The target is the phosphohistidine phosphatase SixA from Pseudoteredinibacter: MRLFILRHGQASYQAPSDAERELTERGRLETEIIIREHLVQLNHPPVIVSSPYVRAQQTAQIAAEQLGLASQSIEAIKRAPWQELRSESSPERTITRIGEWFEHNPGRDLLCVSHQPLVGQLINILADLIPGRHMMGTSALACLEGEDCLPACMDLLALHQP

The starting design is a 69-residue minibinder: SQEFIRAMRSFVSQVAENREPYKGLNPQQMMWAIRDQGFTIKEAKIVLREVGEVKGFPEEEVEAVVAAQ

Predicted complex (target, then binder):
């Protein structure tokens, strides 16, 4: 199985709340670039899931558009956000949900759009890396591969920065 | 830890330069920016207090943001 972890693009601090912060134009462009450079060439695009926060949803929509997903698949991302991908979620709960998803979706890959510090914690736990080693910037993309979505059971194949 | 202190010092230095993207942020917006760096909630409280001293944020406003976490 392959698991892709994408940190949302650069977002504005001009917002009524953290949850409502929106991508900047730079954040949109960097997201387009990272997906186009690293994911468009896949034979089978991953299923995309995202946190409910606006900046993550906007990032996921851009990724879905760059991957050429059908309009119904793009709308499904919006209708079914994953609360376990919020920045304040425990990485253990997030890993459990991802693992359950793979059990119900054999032969499929997953792209999770999320936030720091969670994205860094997931990479470190799944690939058995030293904490703080990966300071994922906005629009950074990690590719993990393994047989099981469990602590220390995956390999970090790549970490791309825009 | 040494890694936390190094990361905090680096971020505080960037904020002290008073340049984009951190220019003109209030304490709440600064907390969002601190969390964006990947600091945990516990770490972010410490970092916001350090930024508050450097930027001259009113202590009451900093502590209100910290307490709301």
């Amino acid at each position: 199985m392959r698991l892709f972890i994408l940190r949302h693009g650069q977002a504005s601090y001009q917002a009524p709340s953290d949850a409502e912060r929106e991508l900047t134009e730079r954040g949109r462009l960097e997201t387009e670039i990272i997906i186009r450079e690293h994911l468009v060439q896949l034979n089978h695009p991953p299923v995309i899931v995202s946190s409910p926060y606006v900046r993550a949803q906007q990032t996921a929509q851009i990724a879905a558009e760059q991957l050429g997903l059908a309009s119904q698949s793009i709308e499904a991302i919006k209708r079914a956000p994953w609360q376990e991908l919020r920045s304040e979620s425990s990485p253990e709960r997030t890993i459990t949900r991802i693992g359950e998803w793979f059990e119900h979706n054999p032969g499929r890959d997953l792209l999770c759009v999320s936030h720091q510090p969670l994205v860094g914690q997931l990479i470190n736990i799944l690939a058995d890396l030293i904490p703080g080693r990966h300071m994922m910037g906005t629009s950074a993309l990690a590719c993990l591969e393994g047989e099981d979505c469990l602590p220390a059971c995956m390999d970090l194949l790549a970490l791309h920065q825009p | 830890s040494q890694e936390f202190i190094r990361a905090m010092r680096s971020f505080v230095s960037q904020v002290a330069e008073n340049r984009e993207p951190y220019k003109g942020l209030n304490p709440q917006q600064m907390m969002w920016a601190i969390r964006d760096q990947g600091f945990t909630i516990k770490e972010a409280k410490i970092v916001l207090r350090e930024v508050g001293e450097v930027k001259g944020f009113p202590e009451e406003e900093v502590e209100a943001v910290v307490a709301a976490q």

The site consists mostly of target loops, which carry H8, Y13, R21, Q116 and R133, with R7 on a strand and D18, R55 and P117 in helices. The binder initially meets it through its second helix and the preceding loop. Every structure and ranking here comes from computation, with nothing measured at the bench.

## Trial 1: Position 36

Problem: Binder D36, in helix 2, forms a salt bridge with target R21, touches and hydrogen-bonds to target Y13, and makes a backbone hydrogen bond to target R7. What follows from D to H at position 36?

Solution: The variant ranks far worse, and the starting design remains the current lead. No reliable binding arrangement is predicted, probably because a mostly neutral histidine cannot replace the carboxylate facing arginine.

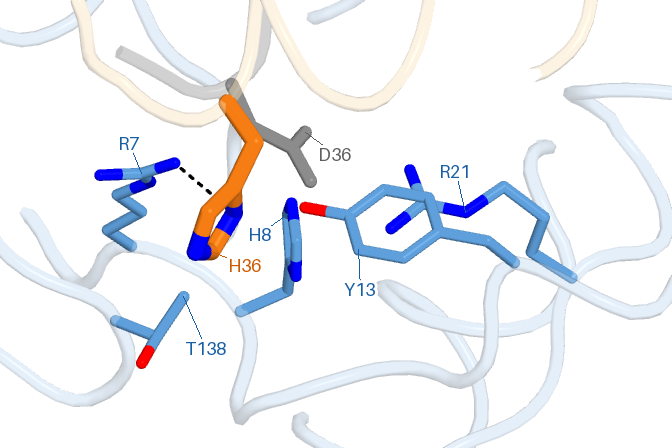
D to H at position 36 near target R7, Y13 and R21, with the old side chain gray, the new one orange and target residues blue. Throughout, dashed lines are the polar contacts of just the one model drawn; some don't hold up in repeat predictions, and the text doesn't count them.

## Trial 2: Positions 36, 38 and 39

Problem: Beyond binder D36 and its salt bridge, loop residue G38 grazes target Q116 and P117, while binder F39 has no consistent contact. How do D to V at position 36, G to Q at position 38 and F to V at position 39 fare together?

Solution: They rank far worse and are dropped. The binder's placement becomes uncertain. Losing the carboxylate could suffice, but the effects cannot be separated.

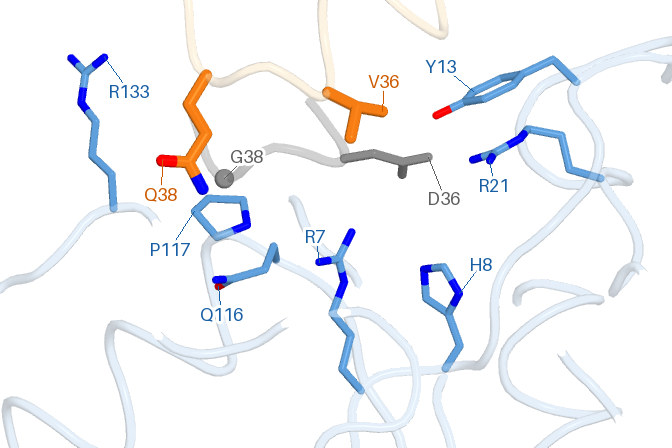
D to V at position 36 and G to Q at position 38, near target R21, Q116 and P117.

## Trial 3: Position 36

Problem: Binder D36 meets both the ring of target Y13 and the charge of target R21. What about D to Y at position 36?

Solution: Tyrosine ranks far worse, leaving the current lead unchanged. No convincing complex emerges, suggesting that a bulky neutral ring cannot stand in for a compact acid.

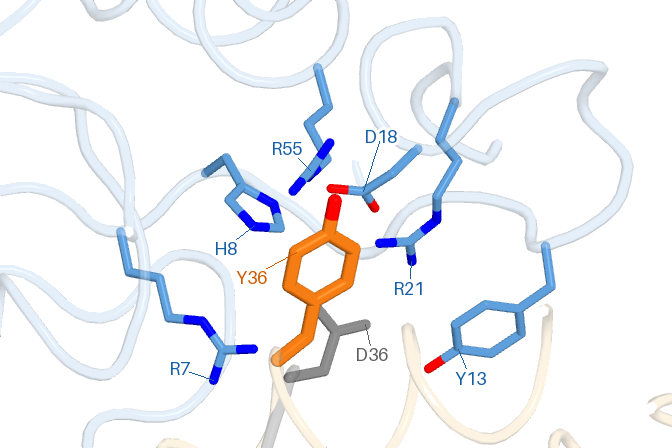
D to Y at position 36, overlaid on the earlier complex, with target R7, Y13, R21 and R55.

## Trial 4: Positions 3, 29 and 36

Problem: Binder E3, in helix 1, brushes target P131, G132 and R133. In helix 2, Q29 hydrogen-bonds to the backbone of target Y13, and D36 pairs with target R21. What do E to K at position 3, Q to E at position 29 and D to I at position 36 do?

Solution: The combination ranks far worse and is discarded. It cannot be placed reliably. The missing aspartate is again a suspect, though either other charge change may contribute.

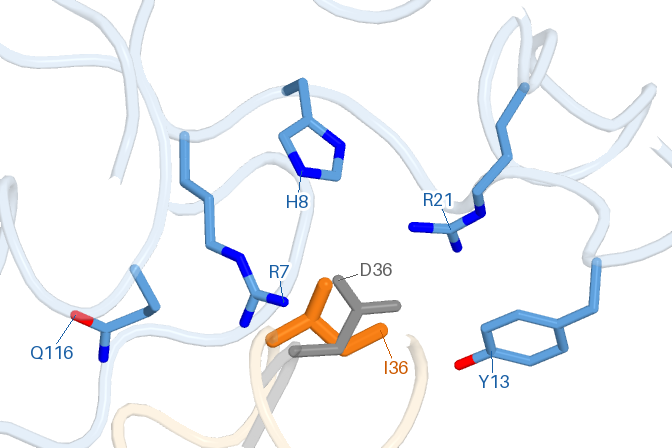
D to I at position 36, overlaid on the earlier complex, with target R7, Y13 and R21.

## Trial 5: Position 30

Problem: Binder M30, in helix 2, makes no lasting target contact. Does M to L at position 30 matter?

Solution: The ranking is essentially unchanged, and methionine stays. Binder P21 gains contact with target Y13, but leucine itself has no regular partner, which probably explains the tolerance.

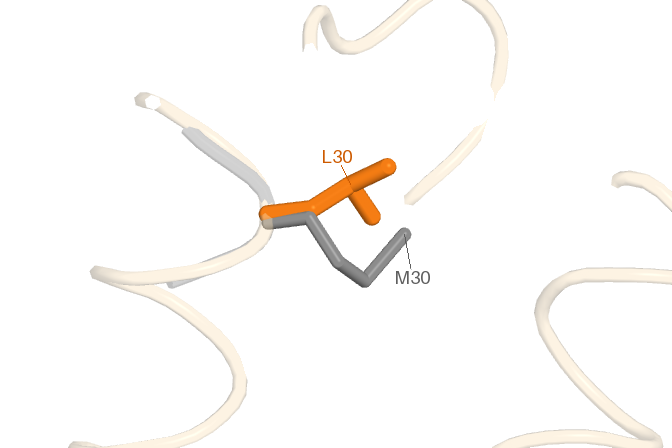
M to L at position 30, with no target residue close enough to draw.

## Trial 6: Position 38

Problem: Binder G38 lightly touches target Q116 and P117 from its loop. What happens with G to L at position 38?

Solution: It ranks far worse, so glycine stays. The prediction finds no dependable complex. There may be too little room for leucine, or the loop may need glycine's backbone freedom.

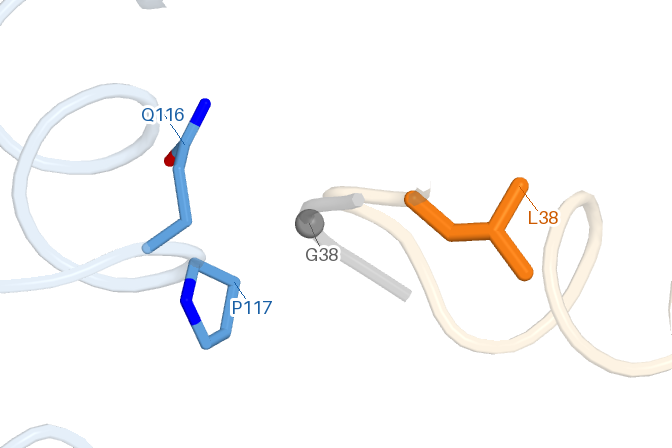
G to L at position 38 beside target Q116 and P117.

## Trial 7: Position 37

Problem: Binder Q37, in helix 2, has no stable target partner. How does Q to E at position 37 compare?

Solution: This mutation ranks better and gives the new current lead. E37 forms a salt bridge with target R7, the likely benefit of adding charge at similar size. Binder P21 and Q29 now rest against target Y13, and binder D36 trades its hydrogen bond to that tyrosine for one to target H8.

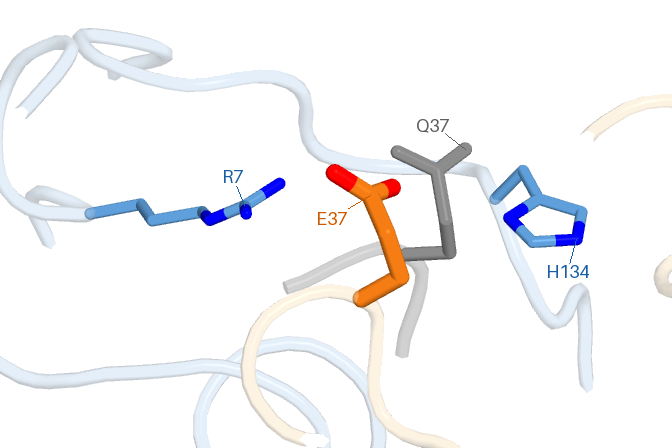
Q to E at position 37 with target R7 and H134.

## Trial 8: Position 32

Problem: Binder W32, in helix 2, lies across target Y13, A15, S17 and D18. What is the effect of W to F at position 32?

Solution: Phenylalanine ranks far worse and is not kept. It touches target Y13, S17, D18 and R21 but misses A15, and binder Q29 loses its hydrogen bond to the target backbone. The smaller ring may seat the helix less well.

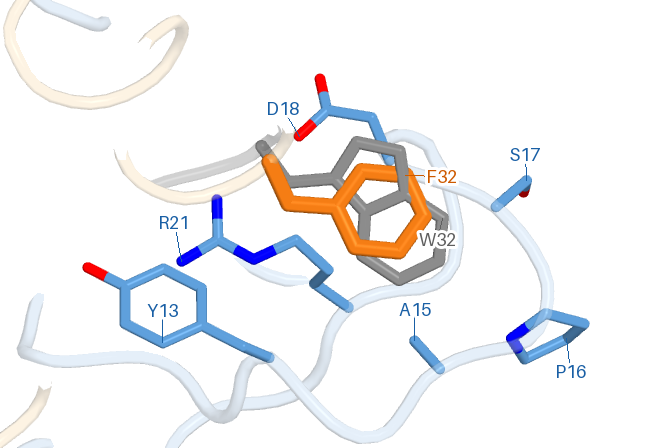
W to F at position 32 among target Y13, A15, S17, D18 and R21.

## Trial 9: Position 25

Problem: Binder loop residue L25 leans on target Y13. Where does L to V at position 25 rank?

Solution: It ranks better, and valine joins the current lead. V25 still contacts target Y13, and binder Y22 now does too, while binder W32 loses target A15. A shorter side chain may let the loop settle closer around the ring.

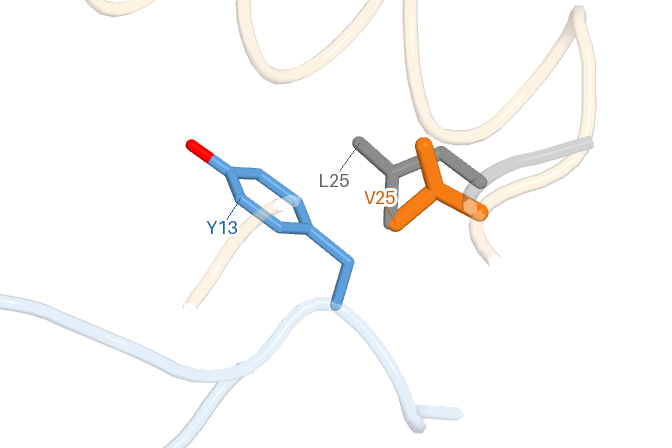
L to V at position 25 beside target Y13.

## Trial 10: Positions 3, 21 and 33

Problem: Binder E3 now contacts target G132 and R133, hydrogen-bonding to the latter's backbone. Binder loop residue P21 touches target Q10 and Y13, and A33 in helix 2 also meets that tyrosine. What comes of E to A at position 3, P to L at position 21 and A to L at position 33?

Solution: Together they rank better, and all are carried forward. A3 and L21 only skim the target, L33 sits against target Y13, and binder K23 gains a backbone hydrogen bond to it. Binder Y22 and W32 lose their packing there, and binder D36 loses a salt bridge with target R7. Leucine at 33 may fill space better, but no mutation can be credited alone.

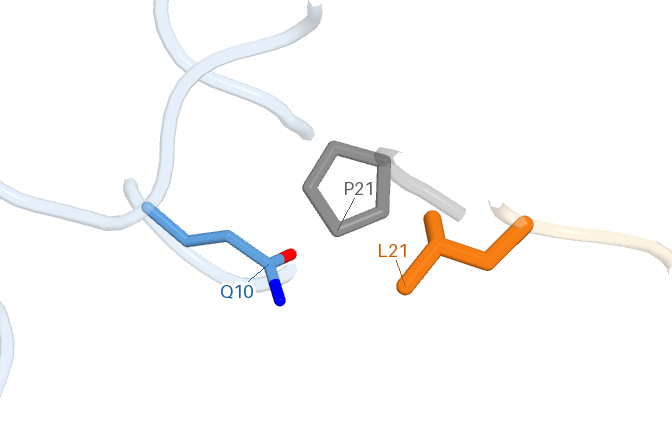
P to L at position 21 near target Q10, with the old binder overlaid on the new complex.

## Trial 11: Positions 21, 33 and 38

Problem: Binder L21 skims target Q10 and Y13, binder L33 presses on that tyrosine, and binder G38 grazes target Q116, P117 and R133. How do L to S at position 21, L to V at position 33 and G to A at position 38 fare?

Solution: The set ranks far worse and is dropped. No trustworthy arrangement results. This fits a need for glycine at 38, although valine's low helix propensity could also matter.

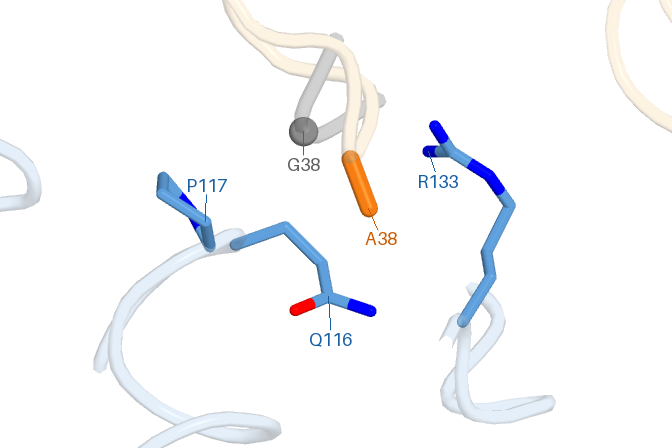
G to A at position 38, overlaid on the earlier complex, with target Q116, P117 and R133.

## Trial 12: Position 22

Problem: Binder loop residue Y22 now only brushes target Y13. What does Y to D at position 22 do?

Solution: Aspartate ranks worse, so tyrosine remains. D22 has no persistent target contact, though binder L21 settles against target Y13. The lost ring may help shape the loop, which the contacts alone cannot establish.

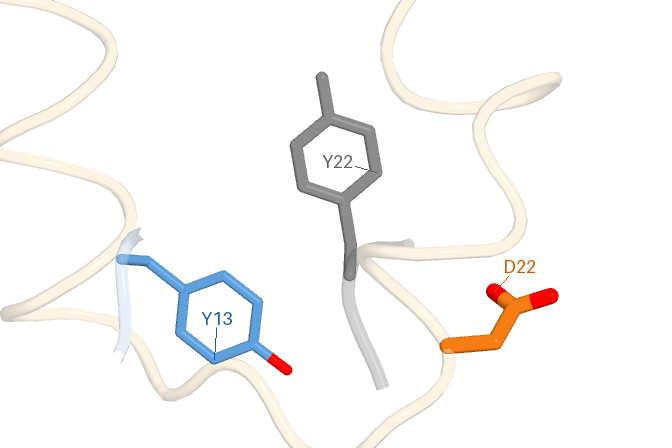
Y to D at position 22 near target Y13.

## Trial 13: Position 24

Problem: Binder G24, in the same loop, makes glancing contact with target Y13. What about G to I at position 24?

Solution: The design ranks far worse, and the current lead stands. Binder I24, W32 and D36 gain contacts with target Y13, but binder K23 and V25 lose theirs, and D36 loses its hydrogen bond to target H8. The branched side chain probably disturbs the loop's fit.

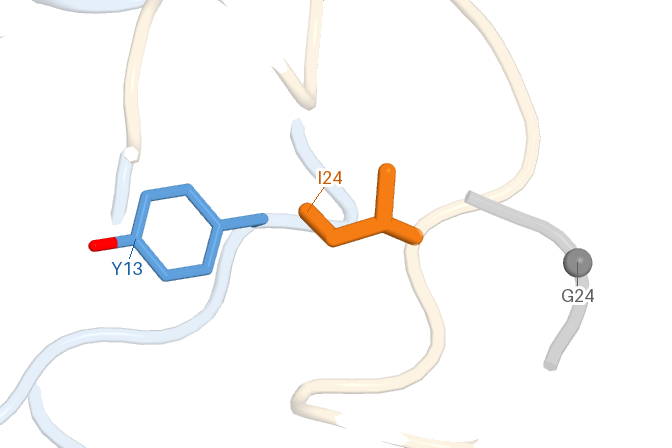
G to I at position 24 by target Y13, with the old binder overlaid on the new complex.

## Trial 14: Positions 7, 32 and 39

Problem: Binder A7, in helix 1, and loop residue F39 rest on target R133, while binder W32 covers target A15, S17, D18 and R21. What follows from A to P at position 7, W to M at position 32 and F to L at position 39?

Solution: These rank far worse and are discarded. The binder sits differently, with P7 and L39 against target Y13 and M32 disengaged. A proline-distorted helix or the lost tryptophan could be responsible.

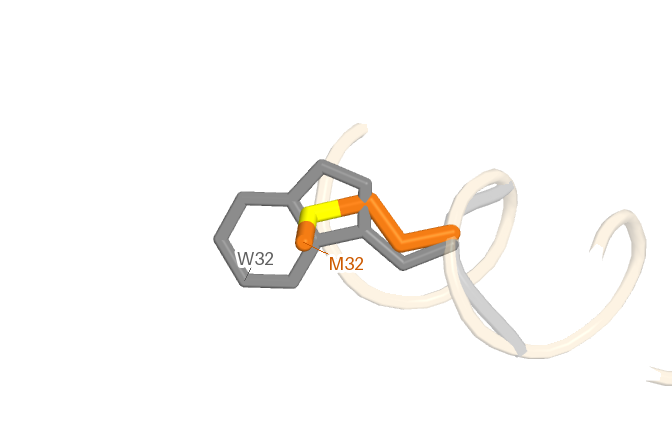
W to M at position 32, with the old binder overlaid on the new complex and no target residue near enough to draw.

## Trial 15: Positions 32, 37 and 38

Problem: Binder W32 covers the patch around target S17, binder E37 pairs with target R7, and binder G38 grazes the patch around target P117. How do W to N at position 32, E to D at position 37 and G to Q at position 38 compare?

Solution: They rank far worse, and none is kept. The complex is no longer predicted with confidence. Positions 32 and 38 are each sensitive alone, so this says little about the shorter acid at 37.

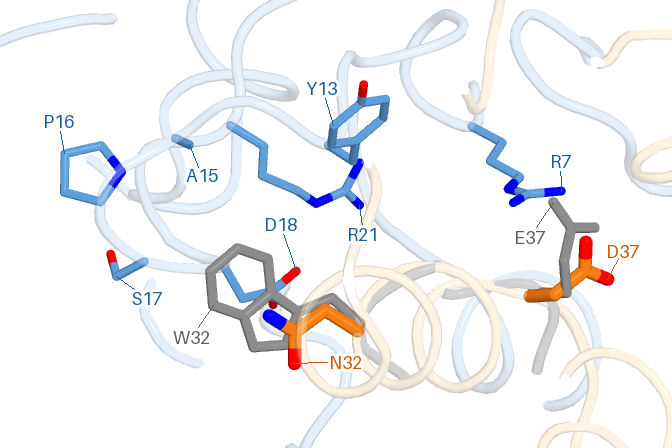
W to N at position 32 and E to D at position 37, overlaid on the earlier complex, with target R7, S17, D18 and R21.

## Trial 16: Position 35

Problem: Binder R35, in helix 2, just reaches target Q116. What happens with R to S at position 35?

Solution: Serine ranks worse, and arginine is retained. The binder shifts its placement, with S35 brushing target Q10. The slight original contact hardly explains this; arginine may support the helix itself.

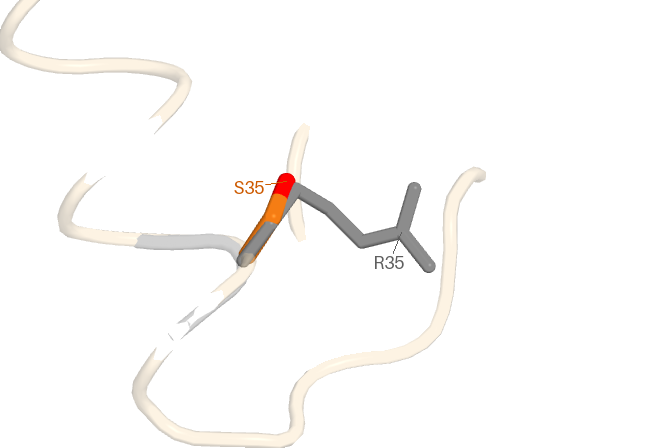
R to S at position 35, with the old binder overlaid on the new complex and no target residue near enough to draw.

## Trial 17: Position 25

Problem: Binder loop residue V25 nestles against target Y13. How does V to W at position 25 fare?

Solution: Tryptophan ranks far worse, so valine stays. W25 still touches target Y13, and binder W32 and D36 gain contacts there, but binder K23 and Q29 lose theirs. The hydrogen bond from D36 to target H8 also disappears. As with leucine, extra bulk seems to compromise the fit.

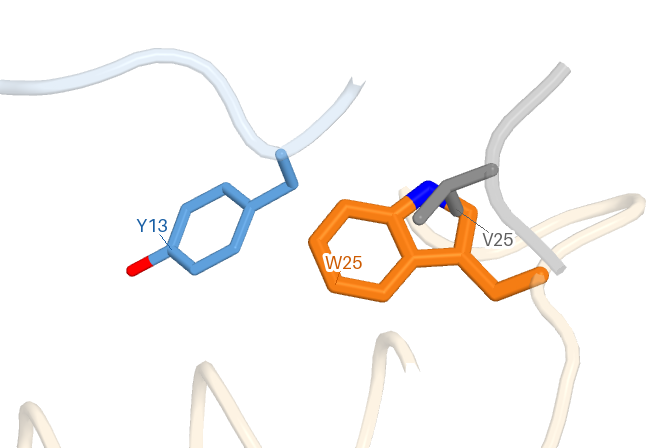
V to W at position 25 beside target Y13.

## What the target wants

The best design comes from trial 10 and ranks far better than the start: SQAFIRAMRSFVSQVAENRELYKGVNPQQMMWLIRDEGFTIKEAKIVLREVGEVKGFPEEEVEAVVAAQ

It carries A3, L21, V25, L33 and E37, and its interface is confidently predicted.

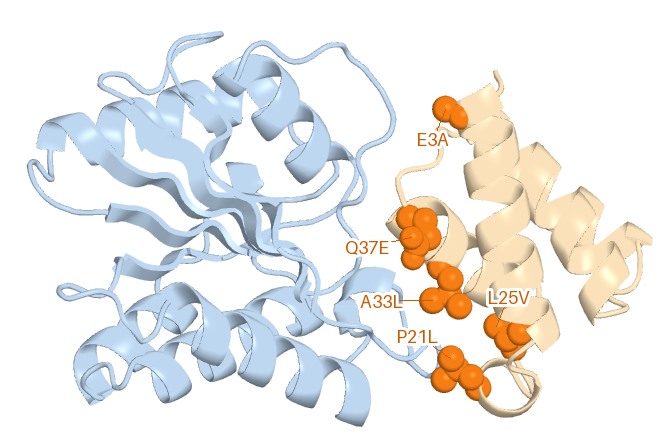
The final complex, with the target pale blue, the binder pale orange and side chains that differ from the start as orange spheres.

The predictions favor acids facing the target's arginines. Binder D36 pairs with target R21 and R55 and hydrogen-bonds to target H8, while binder E37 pairs with target R7. Binder E43, in helix 3, pairs with target R133, which binder A7 and F39 also touch, though none of these three is tested alone.

They also favor a close fit around target Y13, built from the binder's small hydrophobic V25, its Q29 and L33, and the backbone of K23. Nearby, the broad ring of binder W32 covers target A15, S17, D18 and R21. Binder G24, G38, Y22 and R35 are preferred over the replacements tried, despite their light contacts. The predictions argue against removing the binder's charge at 36, shrinking its ring at 32, or adding bulk at 24, 25 or 38.